Researcher: The target is bacterial 8-oxo-dGTP diphosphatase: MASKRPTWIPVVTAMIRKGDHVLVGKRPEGHTLAGQWEFPGGKIEIGESPEEALARELQEELGIEAEVGEIQLACTHSYPEVGILLVFFEVRFWKGEPKPVHHTELKWILPEELAKIEIPEANRRLLPKIMELLS

The starting nanobody, numbered sequentially, is: QVQLQESGGGLVQAGGSLRLSCAASGSISSLYTMGWYRQAPGKEREFVAAIFSDGSTKYRDSVKGRFTISRDNAKNTVYLQMNSLKPEDTAVYYCAARLWDKQYVVPYWGQGTQVTVSS

In silico complex, binder last:
């Protein structure tokens, strides 16, 4: 019988910057970690570039047409049954106003405020790097 | 939010069999794995068996050939058939689920069911 290899799921995430602030969204009810704050983004679908995937996710989640910027960080989270490749992009320019189409709430916060709000543990472990990038 | 309910534990003589059940309820909006862990008094909780979303299985070496994990998707229930039980299998058995949503992998645990194997 063939051995099982873990599935890898690529996820793109946006650090959407307006001045000194970054945009976060509160995870909706019915999803894991509901009520915790996150950066907008989602999975790359077959046939998409990472940038295409992020642009699509930002349109779906926020209703904006984003100009996807440079990769800021790539990292992995590994579990016995699944691996996550997480790629962060900078986003400084977009058309439209972000609206909470997916999230229950959106908030513009200063980077140092990230330590004071409830975020998923996986993101909290990345906070030092994220805050360095946003400084 | 997922809730896990175990059943089927009890007292059995060495060489006997038990079948554990774990029913999952609540919102399941992503891919998931279900499995069993156990904890004997004074010991660390240890992996026993898992069944993945694609139906493949994984077992702790000491239970291979004796334990079988299976799933009834219609009932959202996972079973652990335990045969040829030994006193060292005595433990509280916990059902576990891991759900994947976006980049997040979130574990859920049941309250446990006692299995006692007498010599």
């Amino acid at each position: 019988m063939a051995s099982k290899r873990p599935t890898w799921i690529p996820v793109v995430t946006a650090m959407i910057r307006k001045g000194d602030h970054v945009l976060v969204g509160k995870r909706p009810e019915g999803h894991t970690l509901a009520g915790q704050w996150e950066f907008p983004g989602g999975k790359i679908e077959i046939g998409e570039s990472p940038e295409e995937a992020l642009a699509r996710e930002l349109q779906e989640e926020l209703g904006i047409e984003a100009e996807v910027g440079e990769i800021q960080l790539a990292c992995t989270h590994s579990y016995p049954e699944v691996g996550i490749l997480l790629v962060f992009f900078e986003v400084r320019f977009w058309k439209g106003e972000p609206k909470p189409v997916h999230h229950t709430e959106l908030k513009w916060i200063l980077p140092e405020e990230l330590a004071k709000i409830e975020i998923p543990e996986a993101n909290r472990r990345l906070l030092p790097k994220i805050m360095e990038l946003l400084s | 939010q997922v809730q896990l309910q175990e059943s089927g534990g009890g007292l059995v003589q060495a060489g006997g069999s038990l079948r554990l059940s774990c029913a999952a309820s609540g919102s399941i909006s992503s891919l998931y794995t279900m499995g069993w862990y156990r904890q004997a008094p004074g010991k660390e909780r240890e992996f026993v068996a898992a069944i993945f979303s694609d139906g493949s299985t994984k077992y702790r070496d000491s239970v291979k050939g004796r334990f079988t994990i299976s799933r009834d998707n219609a009932k959202n229930t996972v079973y652990l058939q335990m045969n040829s039980l030994k006193p060292e299998d005595t433990a509280v058995y916990y059902c576990a689920a891991r759900l994947w949503d976006k980049q997040y992998v979130v574990p859920y645990w049941g309250q446990g069911t006692q299995v006692t194997v007498s010599s």

Modeller: Every structure and binding effect discussed here is computed, not measured.

Researcher: The first trial is S29L/F52D. In the binder, S29 in CDR1 has no stable contact, while F52 in CDR2 rests against target E81. What happens?

Modeller: The pair is predicted to be damaging, and no reliable pose emerges. Aspartate may be repelled by target E81, though the two substitutions cannot be judged separately.

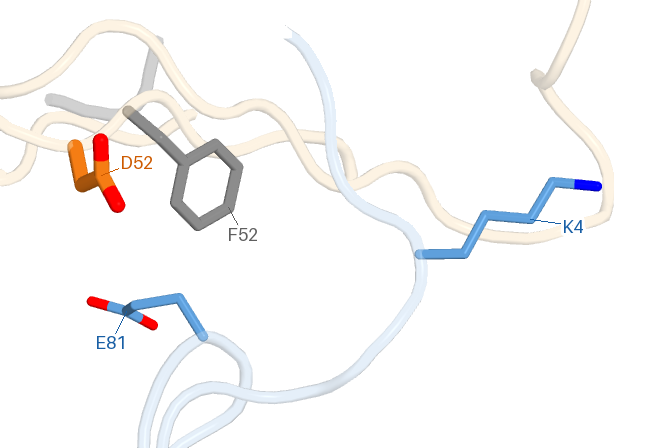
Binder F52D near target K4 and E81, with the old side chain gray, the new one orange and target residues blue. Dashes in these pictures mark polar contacts in a single prediction; the text goes by what most predictions agree on, which may be fewer bonds.

Researcher: What about Y104S? This CDR3 tyrosine lies against target R27, L33 and P120 and hydrogen-bonds to E38 and N123.

Modeller: It is expected to reduce affinity sharply. The binder's placement becomes uncertain, and serine is probably too short to reach those partners or others nearby.

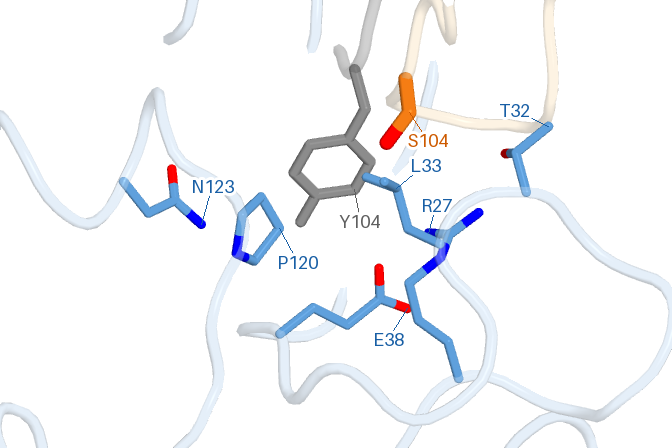
Binder Y104S with target R27, L33, E38, P120 and N123.

Researcher: And D54Y/D101E? Binder D54 forms a salt bridge with target K4. D101, in CDR3, forms one with target R27, hydrogen-bonds to H31 and touches T32.

Modeller: This is predicted to be very damaging, with no dependable pose. Tyrosine removes a charge, and the longer glutamate may fit poorly among aspartate's partners. Either could be responsible.

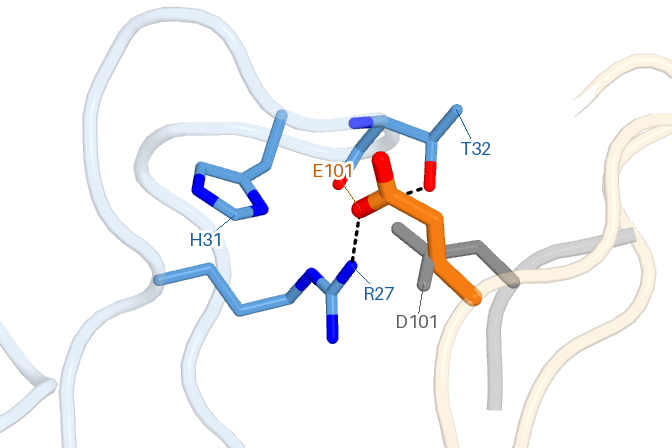
Binder D101E with target R27, H31 and T32.

Researcher: S27D/Y104N changes a CDR1 serine with no lasting contact, along with the tyrosine bonded to target E38 and N123. How does it fare?

Modeller: It is predicted to be tolerated, ranking about level with the parent sequence, which stays. The binder shifts, and N104 only grazes target R27, E38, H77 and I84. Binder K102 loses its salt bridge to target E38, but binder F47 and K58 reach target P80, and binder R98 meets target Y79. These gains may compensate.

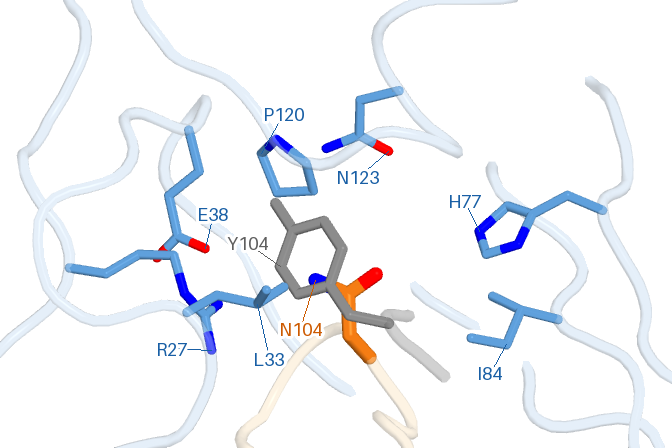
Binder Y104N with target R27, E38, H77, I84 and N123.

Researcher: What of T33Y/D101Q? Binder T33, in CDR1, touches target E81, and binder D101 pairs with target R27.

Modeller: Together they are expected to reduce affinity greatly, and the complex cannot be modelled with confidence. The lost charge or crowding by tyrosine could explain it.

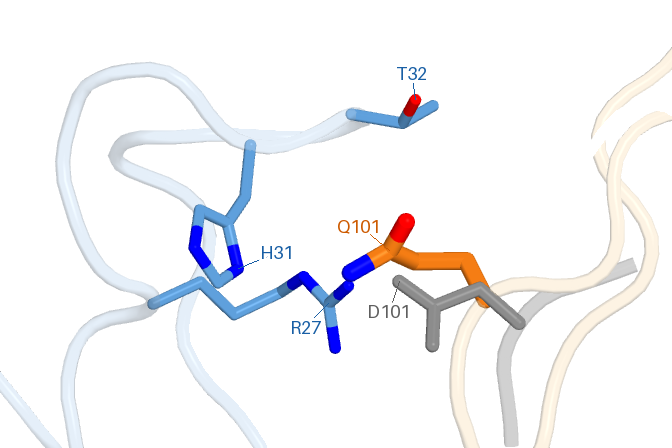
Binder D101Q with target R27, H31 and T32.

Researcher: How about Y104Q alone, replacing the ring that sits against target R27, L33 and P120?

Modeller: It is predicted to be damaging, though less so than serine. With no trustworthy pose, contacts cannot explain why glutamine fares worse than asparagine did alongside S27D.

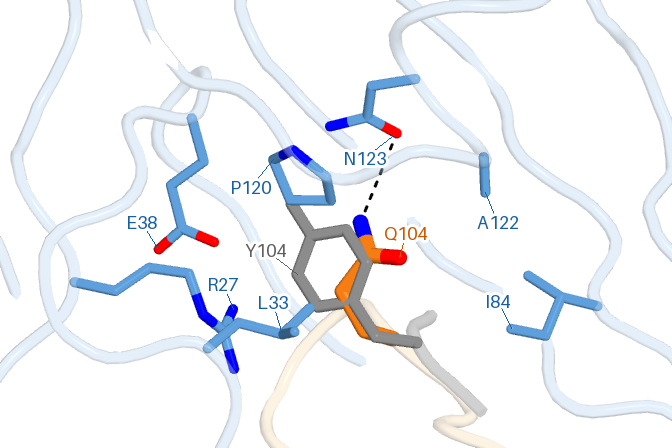
Binder Y104Q with target R27, L33, E38, P120 and N123.

Researcher: Next is T33S/L99E. Binder T33 contacts target E81, and L99 in CDR3 just brushes target T32.

Modeller: The combination is predicted to be strongly damaging, leaving the pose unresolved. Losing threonine's methyl may loosen packing, or the new charge may disturb CDR3.

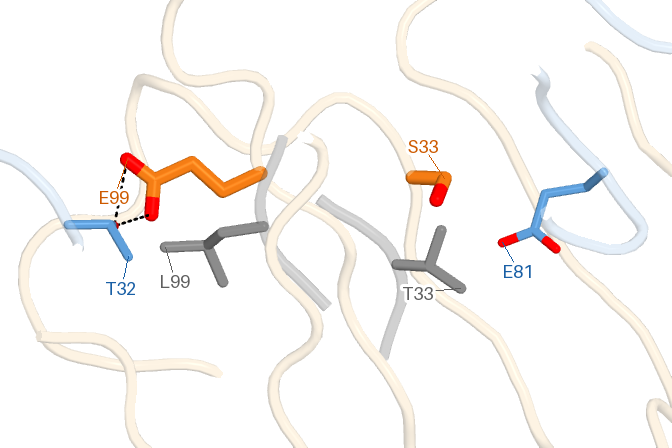
Binder T33S/L99E with target T32 and E81.

Researcher: And S27Q, where the binder's serine has no consistent target partner?

Modeller: That is expected to reduce affinity. No clear pose results, and the contacts offer no explanation. The parent sequence is still the starting one.

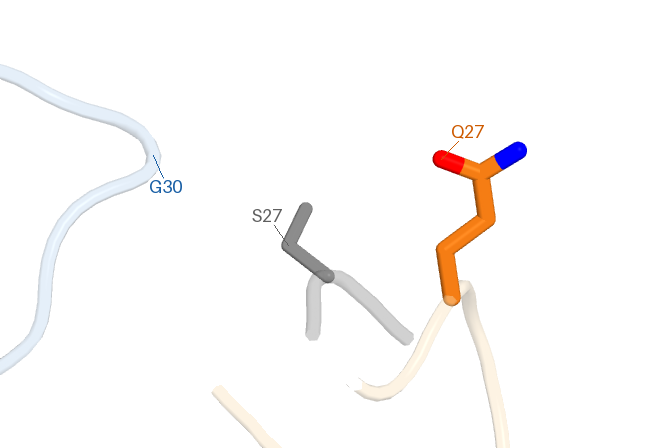
Binder S27Q, laid onto the earlier design's pose, with target G30.

Researcher: F52Y/K58Y changes two CDR2 residues. F52 lies against target E81, while binder K58 makes no persistent contact.

Modeller: This is predicted to be highly advantageous and becomes the parent sequence. Binder Y52 contacts target K4 and E81 and hydrogen-bonds to the E81 backbone, while binder Y58 meets target P6 and E81. The pose shifts, bringing framework Y37 to target E81, framework F47 to target P80, and binder S56 into a hydrogen bond with target K4. Binder K102 gives up its bonds to target E38, F39 and G41. The added hydroxyl and ring plausibly seat this face more fully, but neither can take sole credit.

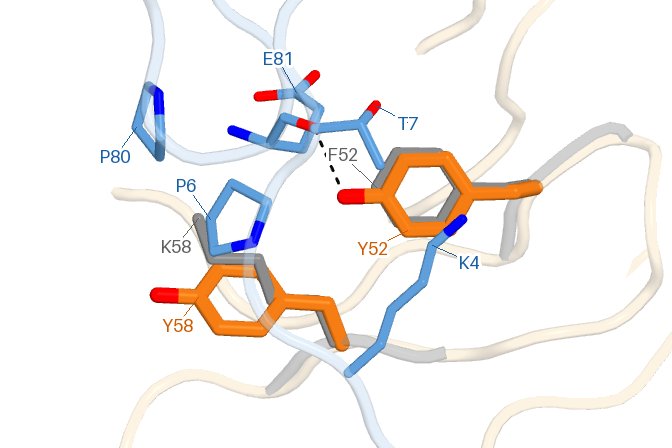
Binder F52Y/K58Y with target K4, P6, P80 and E81, the old binder laid onto the new pose.

Researcher: What does R98L do? This CDR3 arginine now leans on target Y79 and E81 and forms a salt bridge with the latter.

Modeller: It is expected to enhance affinity and is carried forward. Leucine keeps both packing partners without the salt bridge. Elsewhere, binder D54 and S56 lose their bonds to target K4, and binder Y58 leaves target E81. A compact nonpolar side chain may suit this spot because burying arginine can cost more in lost hydration than an ion pair repays.

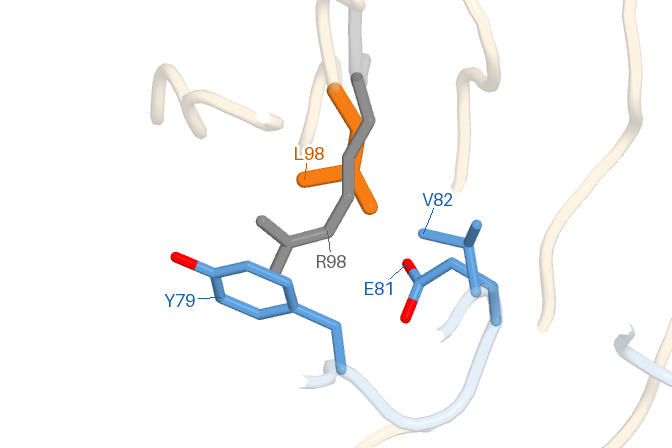
Binder R98L with target Y79, E81 and V82.

Researcher: Then W100F/V106T, both in CDR3? W100 sits against target I9, V11 and I84, and binder V106 against target T32 and L33.

Modeller: The pair is predicted to be advantageous, and both substitutions join the parent sequence. Binder F100 keeps tryptophan's partners and adds target K43, whereas binder T106 only skims target T32 and L33. The smaller ring may fit this hydrophobic strand surface better, although threonine could also contribute.

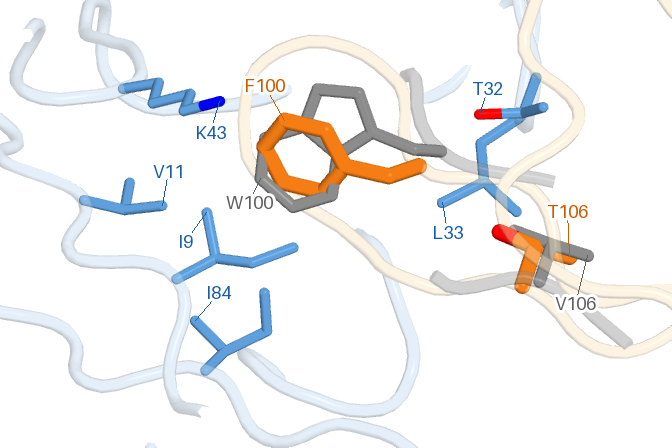
Binder W100F/V106T with target I9, V11, T32, L33, K43 and I84.

Researcher: How does L98F/F100Y compare? Binder L98 touches target Y79 and E81, and binder F100 touches target I9, V11, K43 and I84.

Modeller: It is expected to reduce affinity. Binder F98 adds target V82, and binder Y100 hydrogen-bonds to the target K43 backbone, but binder D101 loses its salt bridge to target R27. The extra bulk may displace the loop enough to outweigh the new contacts.

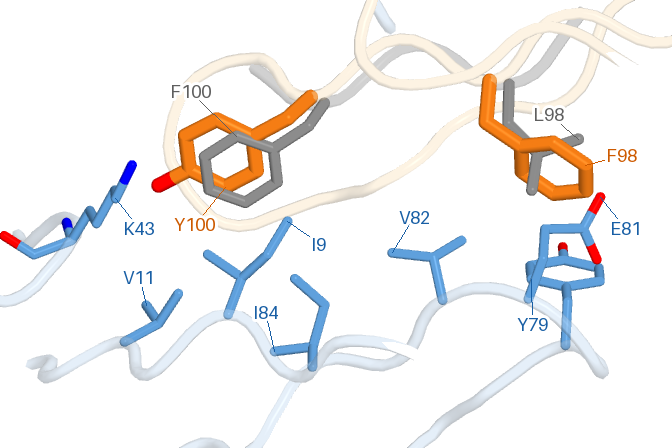
Binder L98F/F100Y with target I9, V11, K43, Y79, E81 and V82.

Researcher: And Y58K/V105L? Binder Y58 rests on target P6, and V105 in CDR3 on target Y79, V82 and I84.

Modeller: This is predicted to be severely damaging. Binder K58 trades target P6 for contact with E81 and a hydrogen bond to the P80 backbone. Binder L105 adds target G83, while binder Y104 loses target A122 and binder T57 loses its backbone bond to target A2. Removing the ring from the proline may be costly, as may crowding by leucine.

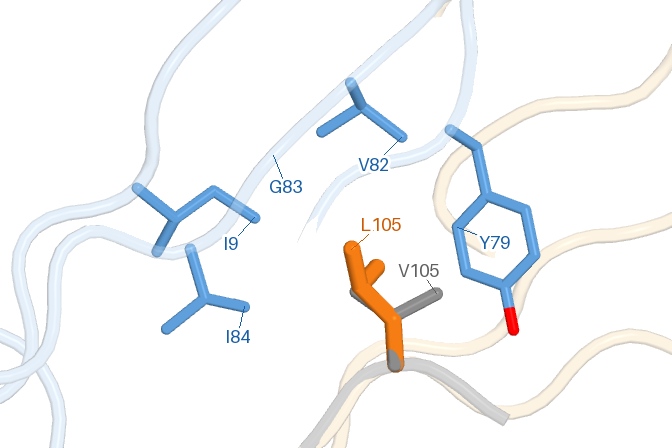
Binder V105L with target Y79, V82, G83 and I84.

Researcher: What about Q103M/P107V in CDR3? Q103 contacts target V11 and G41 and hydrogen-bonds to E38 and the F39 backbone. Binder P107 lies on target Y79.

Modeller: These are expected to reduce affinity. Methionine touches target V11 and L86 without those hydrogen bonds, and binder K102 takes over the polar partners. Valine makes no stable contact. Losing either glutamine's amide or proline's packing and rigidity could account for the result.

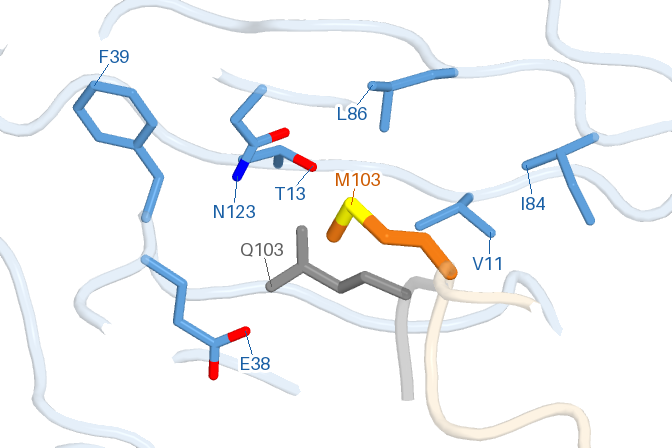
Binder Q103M with target V11, E38, F39 and L86.

Researcher: Consider Y52F/Y58K. Binder Y52 touches target K4 and E81 and bonds to the E81 backbone, and binder Y58 covers target P6.

Modeller: Restoring these starting residues is predicted to be very damaging. Binder F52 keeps its packing but loses the hydrogen bond, and binder K58 touches target P6 and E81. Binder Q103 also loses its bond to target E38. This supports the tyrosines as a pair, and suggests that lysine may be a poor stand-in even when it reaches the proline.

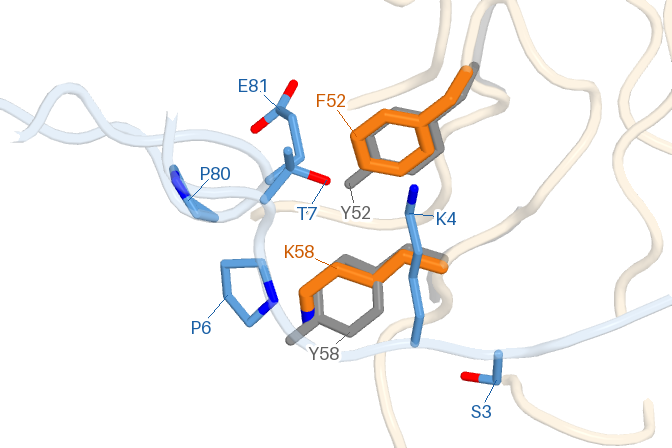
Binder Y52F/Y58K with target K4, P6, P80 and E81.

Researcher: And D101N/V105L? Binder D101 has its salt bridge to target R27 and hydrogen bonds to H31 and T32. Binder V105 meets target Y79, V82 and I84.

Modeller: The pair is expected to reduce affinity. Asparagine stays near the same partners but loses the salt bridge and the bond to target H31. Leucine again reaches target G83, and binder Y104 again loses target A122. The missing charge, the added bulk or both may be at fault.

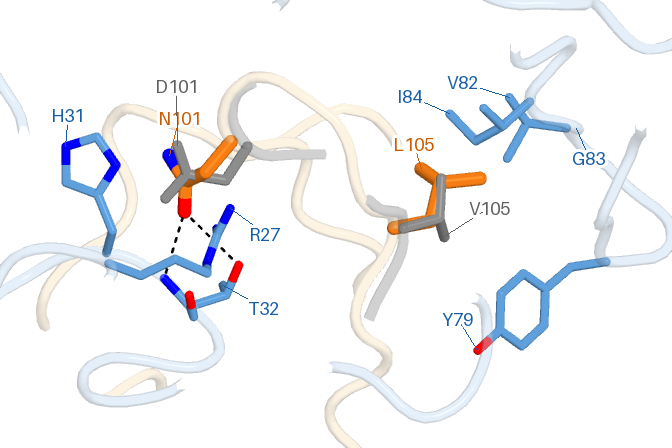
Binder D101N/V105L with target R27, H31, T32, Y79, V82, G83 and I84.

Researcher: Which variant ranks highest overall?

Modeller: F52Y/K58Y/R98L/W100F/V106T, which has a confidently modelled interface and is predicted to be far better than the start: QVQLQESGGGLVQAGGSLRLSCAASGSISSLYTMGWYRQAPGKEREFVAAIYSDGSTYYRDSVKGRFTISRDNAKNTVYLQMNSLKPEDTAVYYCAALLFDKQYVTPYWGQGTQVTVSS

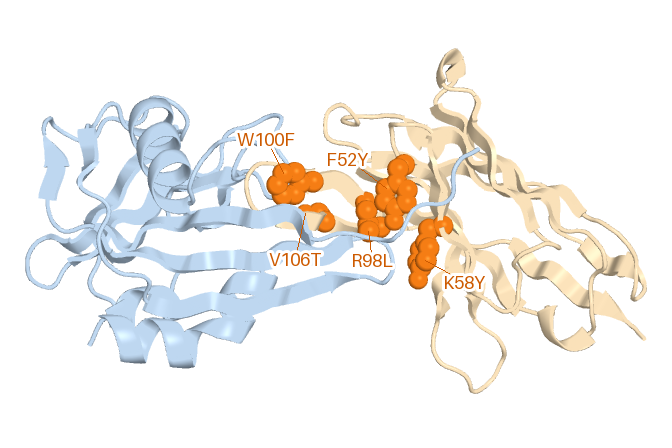
The whole final complex, with the target pale blue, the binder pale orange and side chains that differ from the start as orange spheres.

Researcher: What does this target want from a binder?

Modeller: The predictions favor tyrosines together at binder positions 52 and 58, against target K4, P6 and E81, with framework Y37 and F47 also covering target P80 and E81. In CDR3, they favor moderately sized nonpolar side chains: leucine at 98 beside target Y79, phenylalanine at 100 on target I9, V11 and I84, and valine at 105 against target Y79, V82 and I84.

They also favor keeping the loop's polar contacts, with binder D101 at target R27 and H31 and binder Q103 at target E38. Binder K102 pairs with target E57 and E61, though it is never varied. Tyrosine is a sound choice at binder position 104, where asparagine is tolerated alongside S27D but serine and glutamine fare worse.

Other disfavored variants carry glutamine at binder position 27, lysine at 58, extra bulk at 98, 100 or 105, acids at 52 or 99, or replacements at 33, 101, 103 or 107. Most of these substitutions come in pairs, so their individual effects remain inferences.